Fitting a nanobody to a DUF3806 domain-containing protein

How do you grip a surface that is partly oily and partly charged? That was the problem posed by a largely helical site on a DUF3806 domain-containing protein from Agarivorans. Its leucines and phenylalanines lie among acidic side chains and a lysine, so a binder has to cover the greasy parts without stranding polar groups away from water.

Here is the target: MDAKEFTELMQNSAKDAVLFAKEEYQIELDFSLNSIADIDKIIAQLSIQALDDKALFTYSFLLGSYLGEVYIQSYNGHWLYEEETEDEPPQTFVVDGDKTFAFPSKIYHSLVGTEEHSINEYFEKIAEQTSVQ

And here is the starting nanobody: QVQLAESGGGLVQPGGSLRLSCSASGGTLIIYVMGWYRQAPGKQRELVASIFMVVTRKTNYADSVKGRFTISRDNVEKRVYLEMNNLKPEDTAVYYCNAETPLRDYWGQGTQVTVSS

Every structure and every effect on binding that follows is a computed prediction, and none was measured. Numbering runs sequentially along each chain, with no antibody scheme. Each design was made from the best one so far, which I'll call the parent sequence.

We begin in the binder's first loop, CDR1. What Y32P did, basically, was sharply reduce predicted binding. The tyrosine had hydrogen-bonded to target S13 and rested against T58 and F61. With proline, the nanobody could not be placed reliably. Proline lacks both the aromatic ring and the hydroxyl, and it constrains the backbone, so there were several possible causes.

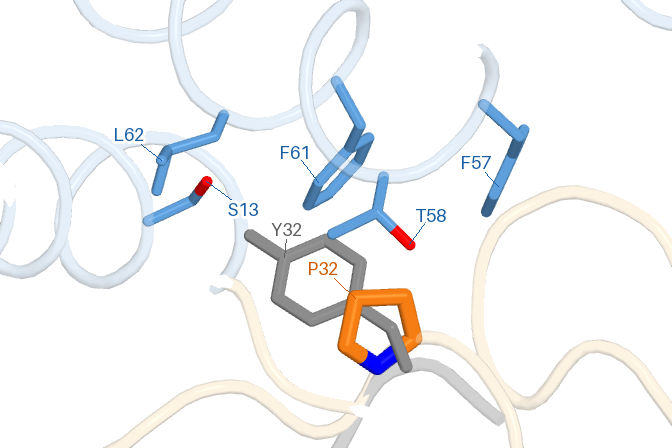
Y32P near target S13, T58 and F61, with the old side chain gray, the new one orange and target residues blue. Here and below, any dashes link polar atoms that lie close in one sampled model; the text goes by what most predictions agree on, which may be fewer bonds.

Y32F/V33L raised a flag for a possible loss of predicted affinity. Phenylalanine kept the packing on target T58 and F61 and reached L62, but gave up the hydrogen bond to S13. Next door, leucine only grazed target K54, where valine had packed, and binder Y37 lost its hydrogen bond to that lysine. Either change could have been responsible.

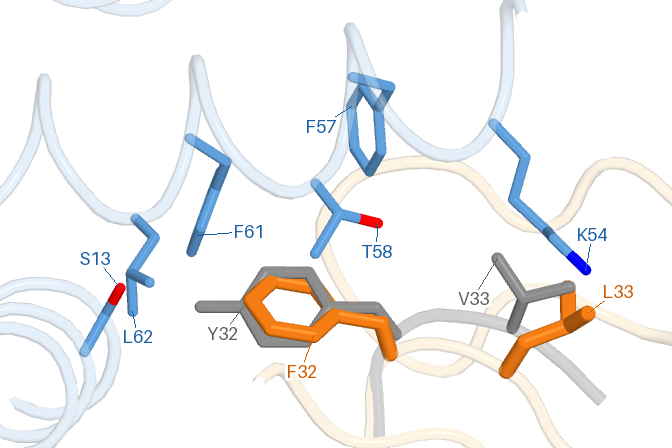
Y32F/V33L among target S13, K54, T58, F61 and L62.

With Y32T/L103V applied, predicted binding was greatly reduced, and no dependable arrangement of the complex emerged. Threonine has a hydroxyl, but is probably too short to span target S13, T58 and F61 as tyrosine did. In CDR3, valine also shortened a leucine that had lain across target L19, F20, E23 and E24.

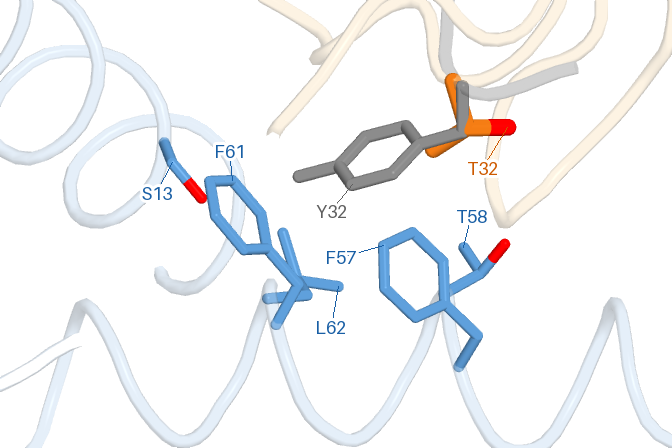
Y32T beside target S13, T58 and F61.

The F52V/L103Y changes seemed to hurt badly in the prediction. Binder F52, in CDR2, had leaned on target K54 and F57, and valine removed its ring, while tyrosine added bulk facing target L19 and F20. The modelled complex was too uncertain to say whether lost packing or crowding mattered more.

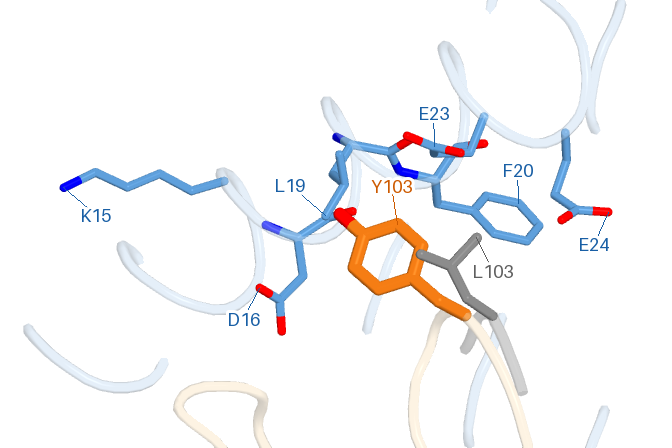
L103Y laid onto the earlier design's pose, near target L19, F20, E23 and E24.

Upon I30T/V55I, the complex was predicted to form about as readily as before. Threonine traded packing on target L9, N12 and S13 for an extra hydrogen bond to D16. In CDR2, isoleucine kept valine's contacts with target F61, Y81 and P90 and added F6 and F57, while binder Y37 lost its bond to target K54. Gains and losses may have cancelled, and the starting nanobody remained the parent sequence.

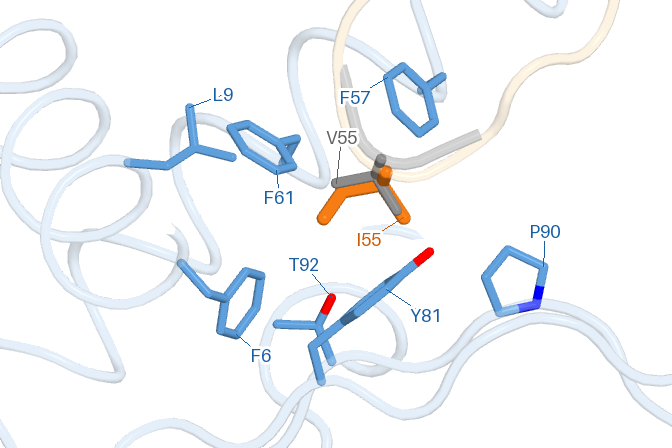
V55I among target F6, F57, F61, Y81 and P90.

For the modelled complex, T28D/I30V was affinity-enhancing, and it became the parent sequence. Binder residue 28 only brushed target D16, before and after. Valine preserved the packing on target L9, N12 and S13 and the backbone hydrogen bond to D16, and now packed on D16 too. Farther off, binder P102 met target T58 and binder R104 formed a salt bridge with target E23. These gains perhaps outweighed the lost contacts of binder Y37 and L103 with target K54 and E24, respectively.

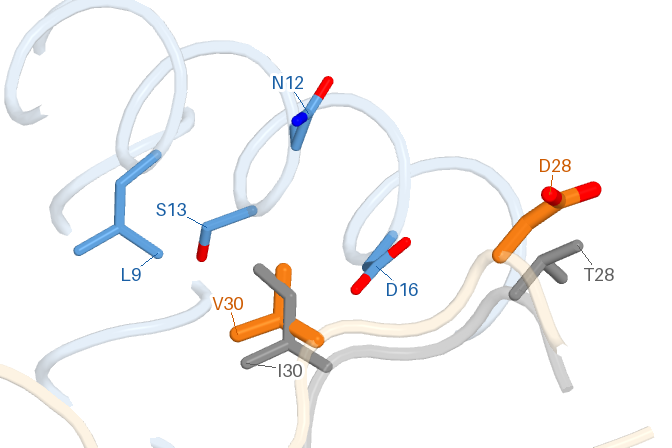
T28D/I30V beside target L9, N12, S13 and D16.

What L103I did was boost predicted binding, so it too was carried forward. Leucine had touched target L19, F20 and E23, whereas isoleucine touched only the hydrophobic L19 and F20. Branching closer to the backbone may suit that patch, though the contacts alone don't explain the gain.

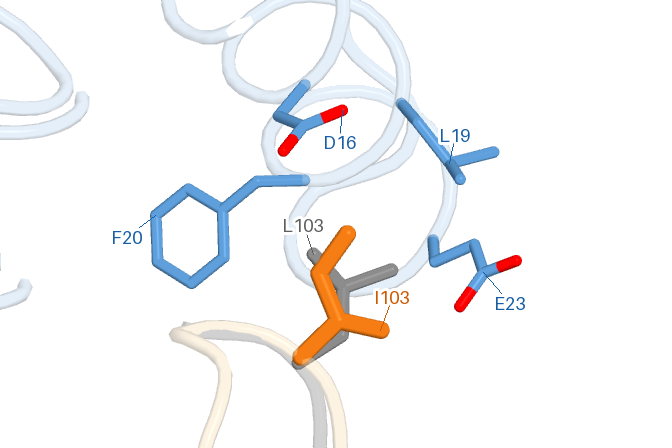
L103I facing target D16, L19, F20 and E23.

The flag on F52Y/E100Y was for a possible gain in predicted affinity, and both changes entered the parent sequence. Binder Y52 stayed on target F57 but let go of K54. In CDR3, Y100 replaced a salt bridge to target K54 with packing on K54 and T58. Binder P102 also reached target Y59, and binder I103 reached target D16. A ring along lysine's hydrocarbon stem may be worth more than an exposed charge pair, but neither change was tested alone.

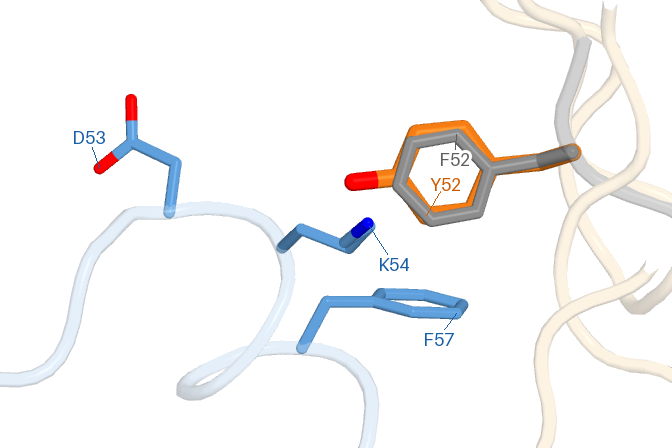
F52Y next to target D53, K54 and F57.

With Y52L/P102E applied, binding was expected to be much weaker, and the nanobody found no convincing placement. Binder Y52 had covered target F57, and the proline had nestled against target T58, Y59 and L62. Glutamate would bring a charge to that uncharged patch and loosen the loop, a plausible cost alongside the missing ring.

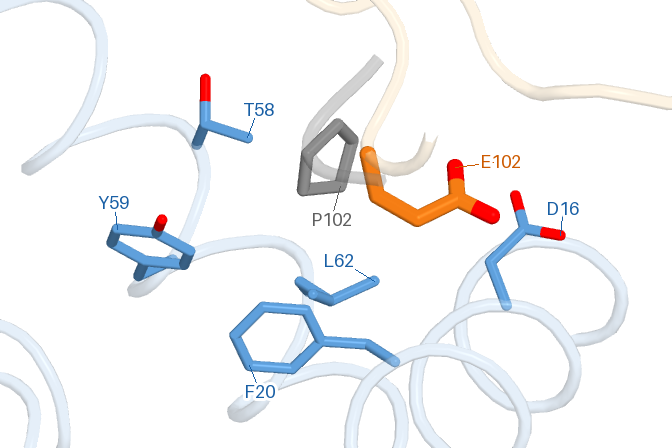
P102E near target T58, Y59 and L62.

The L29S/Y100F changes seemed to do considerable harm to computed binding. The local contacts offered little explanation: binder residue 29 hardly met the target either way, and phenylalanine packed on target K54 and T58 as tyrosine had. Elsewhere, binder V55, P102 and I103 lost touch with target P90, Y59 and D16, respectively, so the fit may have shifted more widely.

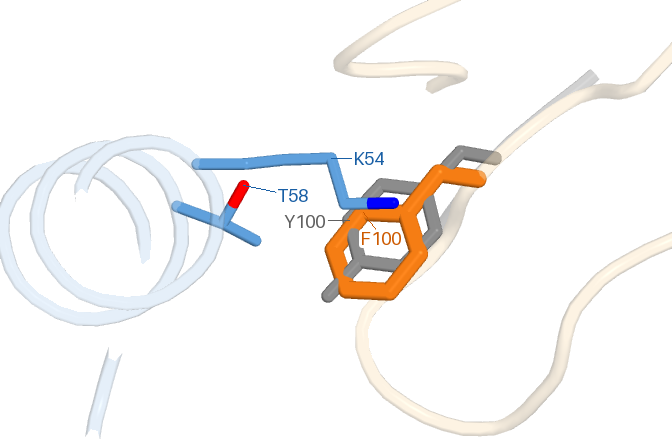
Y100F against target K54 and T58.

Upon V55L/P102L, the modelled complex formed far less readily. Binder L55 lay on target F57 and F61, but lost valine's packing on Y81 and P90 and its backbone hydrogen bond to Y81. Binder L102 kept proline's partners, yet its neighbor I103 came away from target D16 and F20. Both loops appeared less well seated.

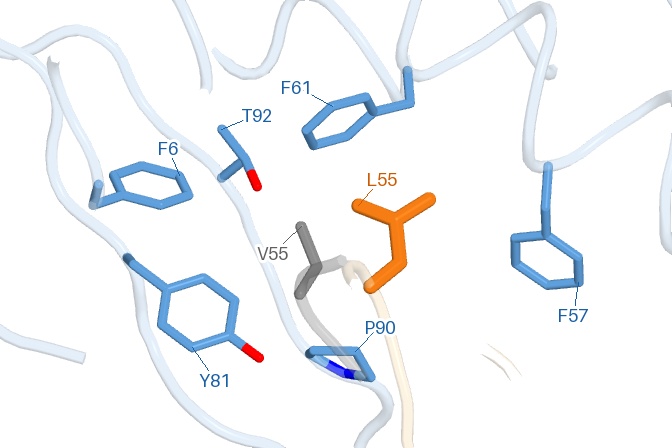
V55L among target F57, F61, Y81 and P90.

For the binder on this target, Y32K/R104E was predicted to be strongly affinity-reducing. Lysine still lay against target T58 and F61 but made no hydrogen bond to S13. Reversing the charge at binder position 104 removed the salt bridge to target E23, and probably set acid near acid. Contacts with target Y59 and D16 also slipped away from CDR3.

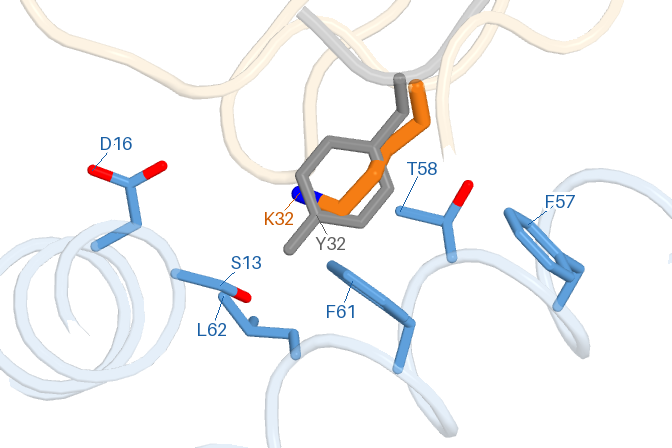
Y32K beside target S13, D16, T58 and F61.

What V55L/P102Y did was cut predicted binding steeply. This time binder L55 retained valine's contacts and added target F6 and F57. The tyrosine, however, left target T58 and Y59 for D16, L19 and F20, exactly the residues that binder I103 lost. My reading is that the large ring displaced its own neighbor.

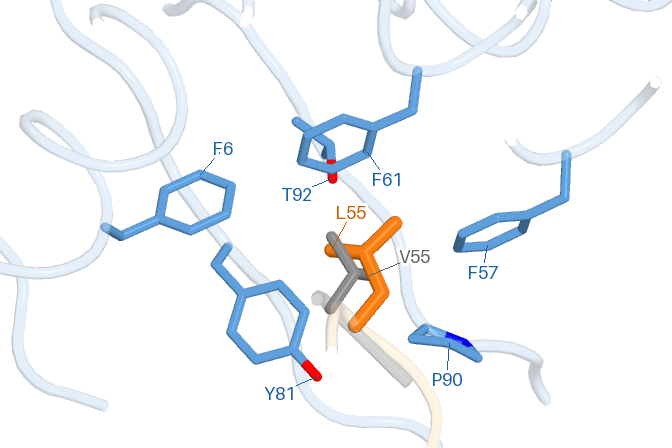
V55L with target F6, F57, F61, Y81 and P90.

I103V was flagged as possibly making no difference to predicted affinity, and the parent sequence kept isoleucine. Valine lost the contact with target D16 but still covered L19 and F20. Both side chains branch close to the backbone, and that shared shape may be enough here.

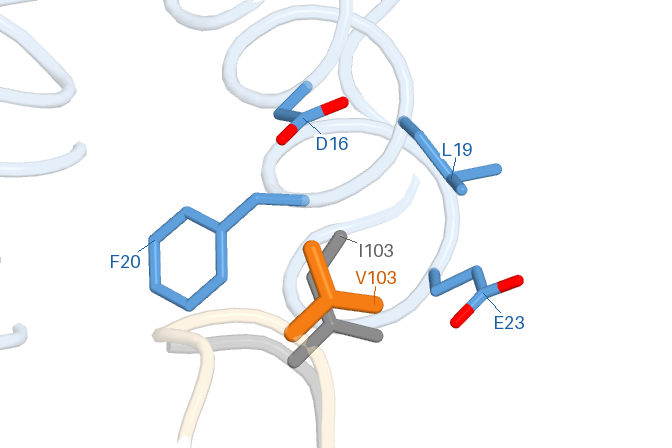
I103V facing target D16, L19 and F20.

With Y52I/Y100H applied, predicted binding was roughly maintained, and neither change was kept. Isoleucine still packed on target F57, and histidine on K54 and T58. Binder V55 exchanged target P90 for F6, while binder T56 and I103 lost target F57 and D16, respectively. Apparently binder position 52 could do without a ring in this setting, and position 100 could take a smaller polar one.

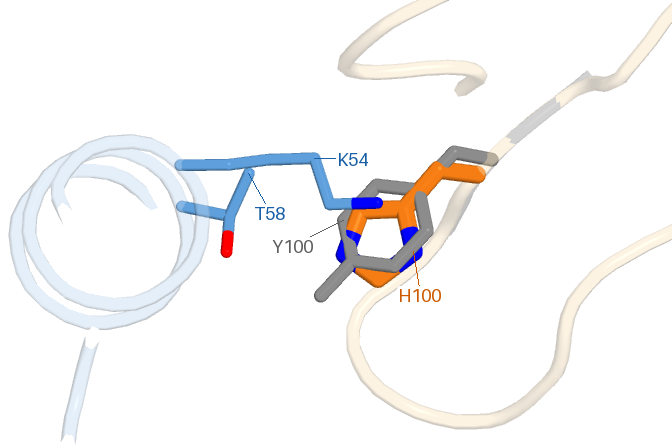
Y100H against target K54 and T58.

The V55L/P102S changes seemed to hurt modelled binding. Leucine again kept valine's contacts and added target F6 and F57. Serine held on to target L62 but not T58 or Y59, and binder I103 lost target D16. That points toward the missing proline, although V55L was never tried alone and could share the blame.

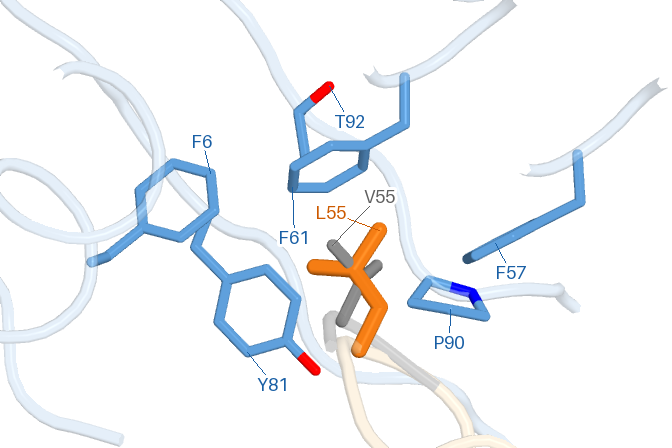
V55L surrounded by target F6, F57, F61, Y81 and P90.

Upon V33F/V55Y, the complex was predicted to form more readily, giving a new parent sequence. Binder F33 kept valine's contact with target K54 and extended to F57. Binder Y55 packed on target F57, F61 and P90, kept the backbone hydrogen bond to Y81, and added a hydrogen bond to the backbone of P90. Some packing was lost, including that of position 55 on target Y81 and of binder V30 on target L9. Together, the new rings and hydrogen bond probably more than compensated.

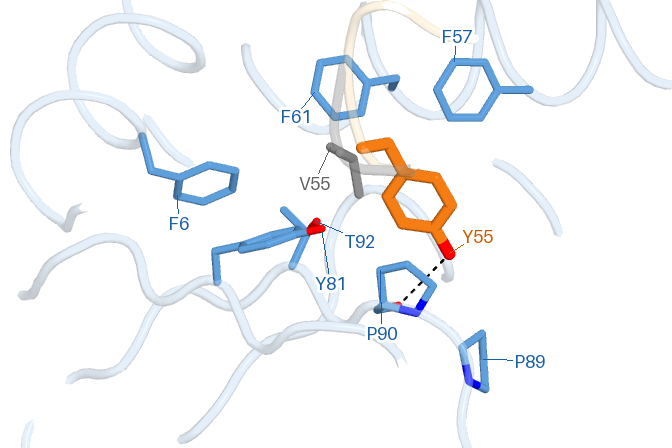
V55Y among target F57, F61, Y81, P89 and P90.

For the computed complex, V54I/Y55H was about affinity-neutral, so the parent sequence stood. Isoleucine touched target L9, F57 and F61, just as valine had. Histidine preserved tyrosine's packing and the backbone bond to target Y81, but not the hydrogen bond to P90. Binder V30 regained target L9, while binder T56 lost a hydrogen bond to target E84. The bond to P90 therefore looked dispensable, at least in this pairing.

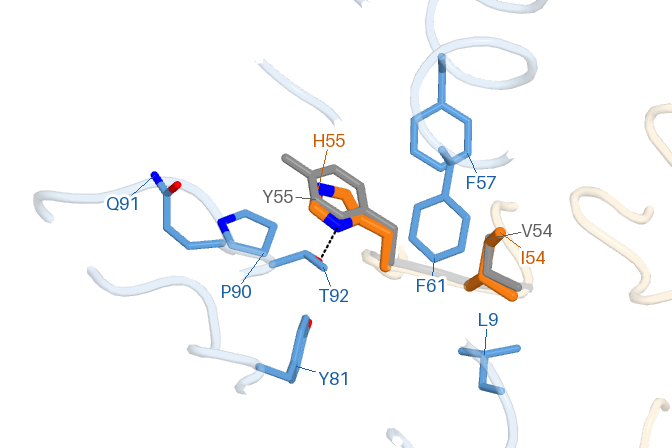
V54I/Y55H near target L9, F57, F61, Y81 and P90.

The best design overall carried T28D/I30V/V33F/F52Y/V55Y/E100Y/L103I, and it was predicted to bind far better than the starting nanobody.

Here is its sequence: QVQLAESGGGLVQPGGSLRLSCSASGGDLVIYFMGWYRQAPGKQRELVASIYMVYTRKTNYADSVKGRFTISRDNVEKRVYLEMNNLKPEDTAVYYCNAYTPIRDYWGQGTQVTVSS

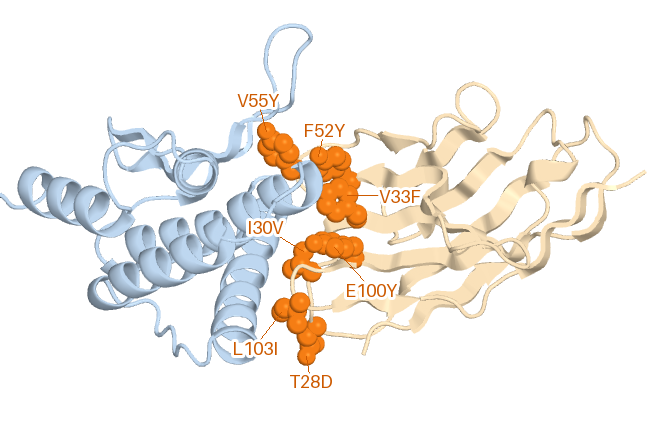
The whole final complex, with the target pale blue, the binder pale orange and side chains that differ from the start as orange spheres.

So what does this target want? The predictions favored broad hydrophobic cover over target F57 and F61, supplied by binder Y32, F33, Y52, V54 and Y55, with polar bonds around it. At binder position 32 they favored tyrosine, which both packed and bonded to target S13. Binder V30 and Y55 added backbone hydrogen bonds to target D16 and Y81, respectively. In paired changes, isoleucine was tolerated at binder position 52 or 54, and histidine at 55.

Along the binder's CDR3, the predictions favored a polar ring at 100 against target K54 and T58, proline at 102 against target T58 and L62, isoleucine or valine at 103 over target L19 and F20, and arginine at 104 opposite target E23. They argued against replacing binder Y32 or P102, putting a bulky ring at 102 or 103, placing an acid at 102 or 104, and combining L29S with Y100F. Most of those warnings came from paired changes, so they apply most firmly to the combinations tried.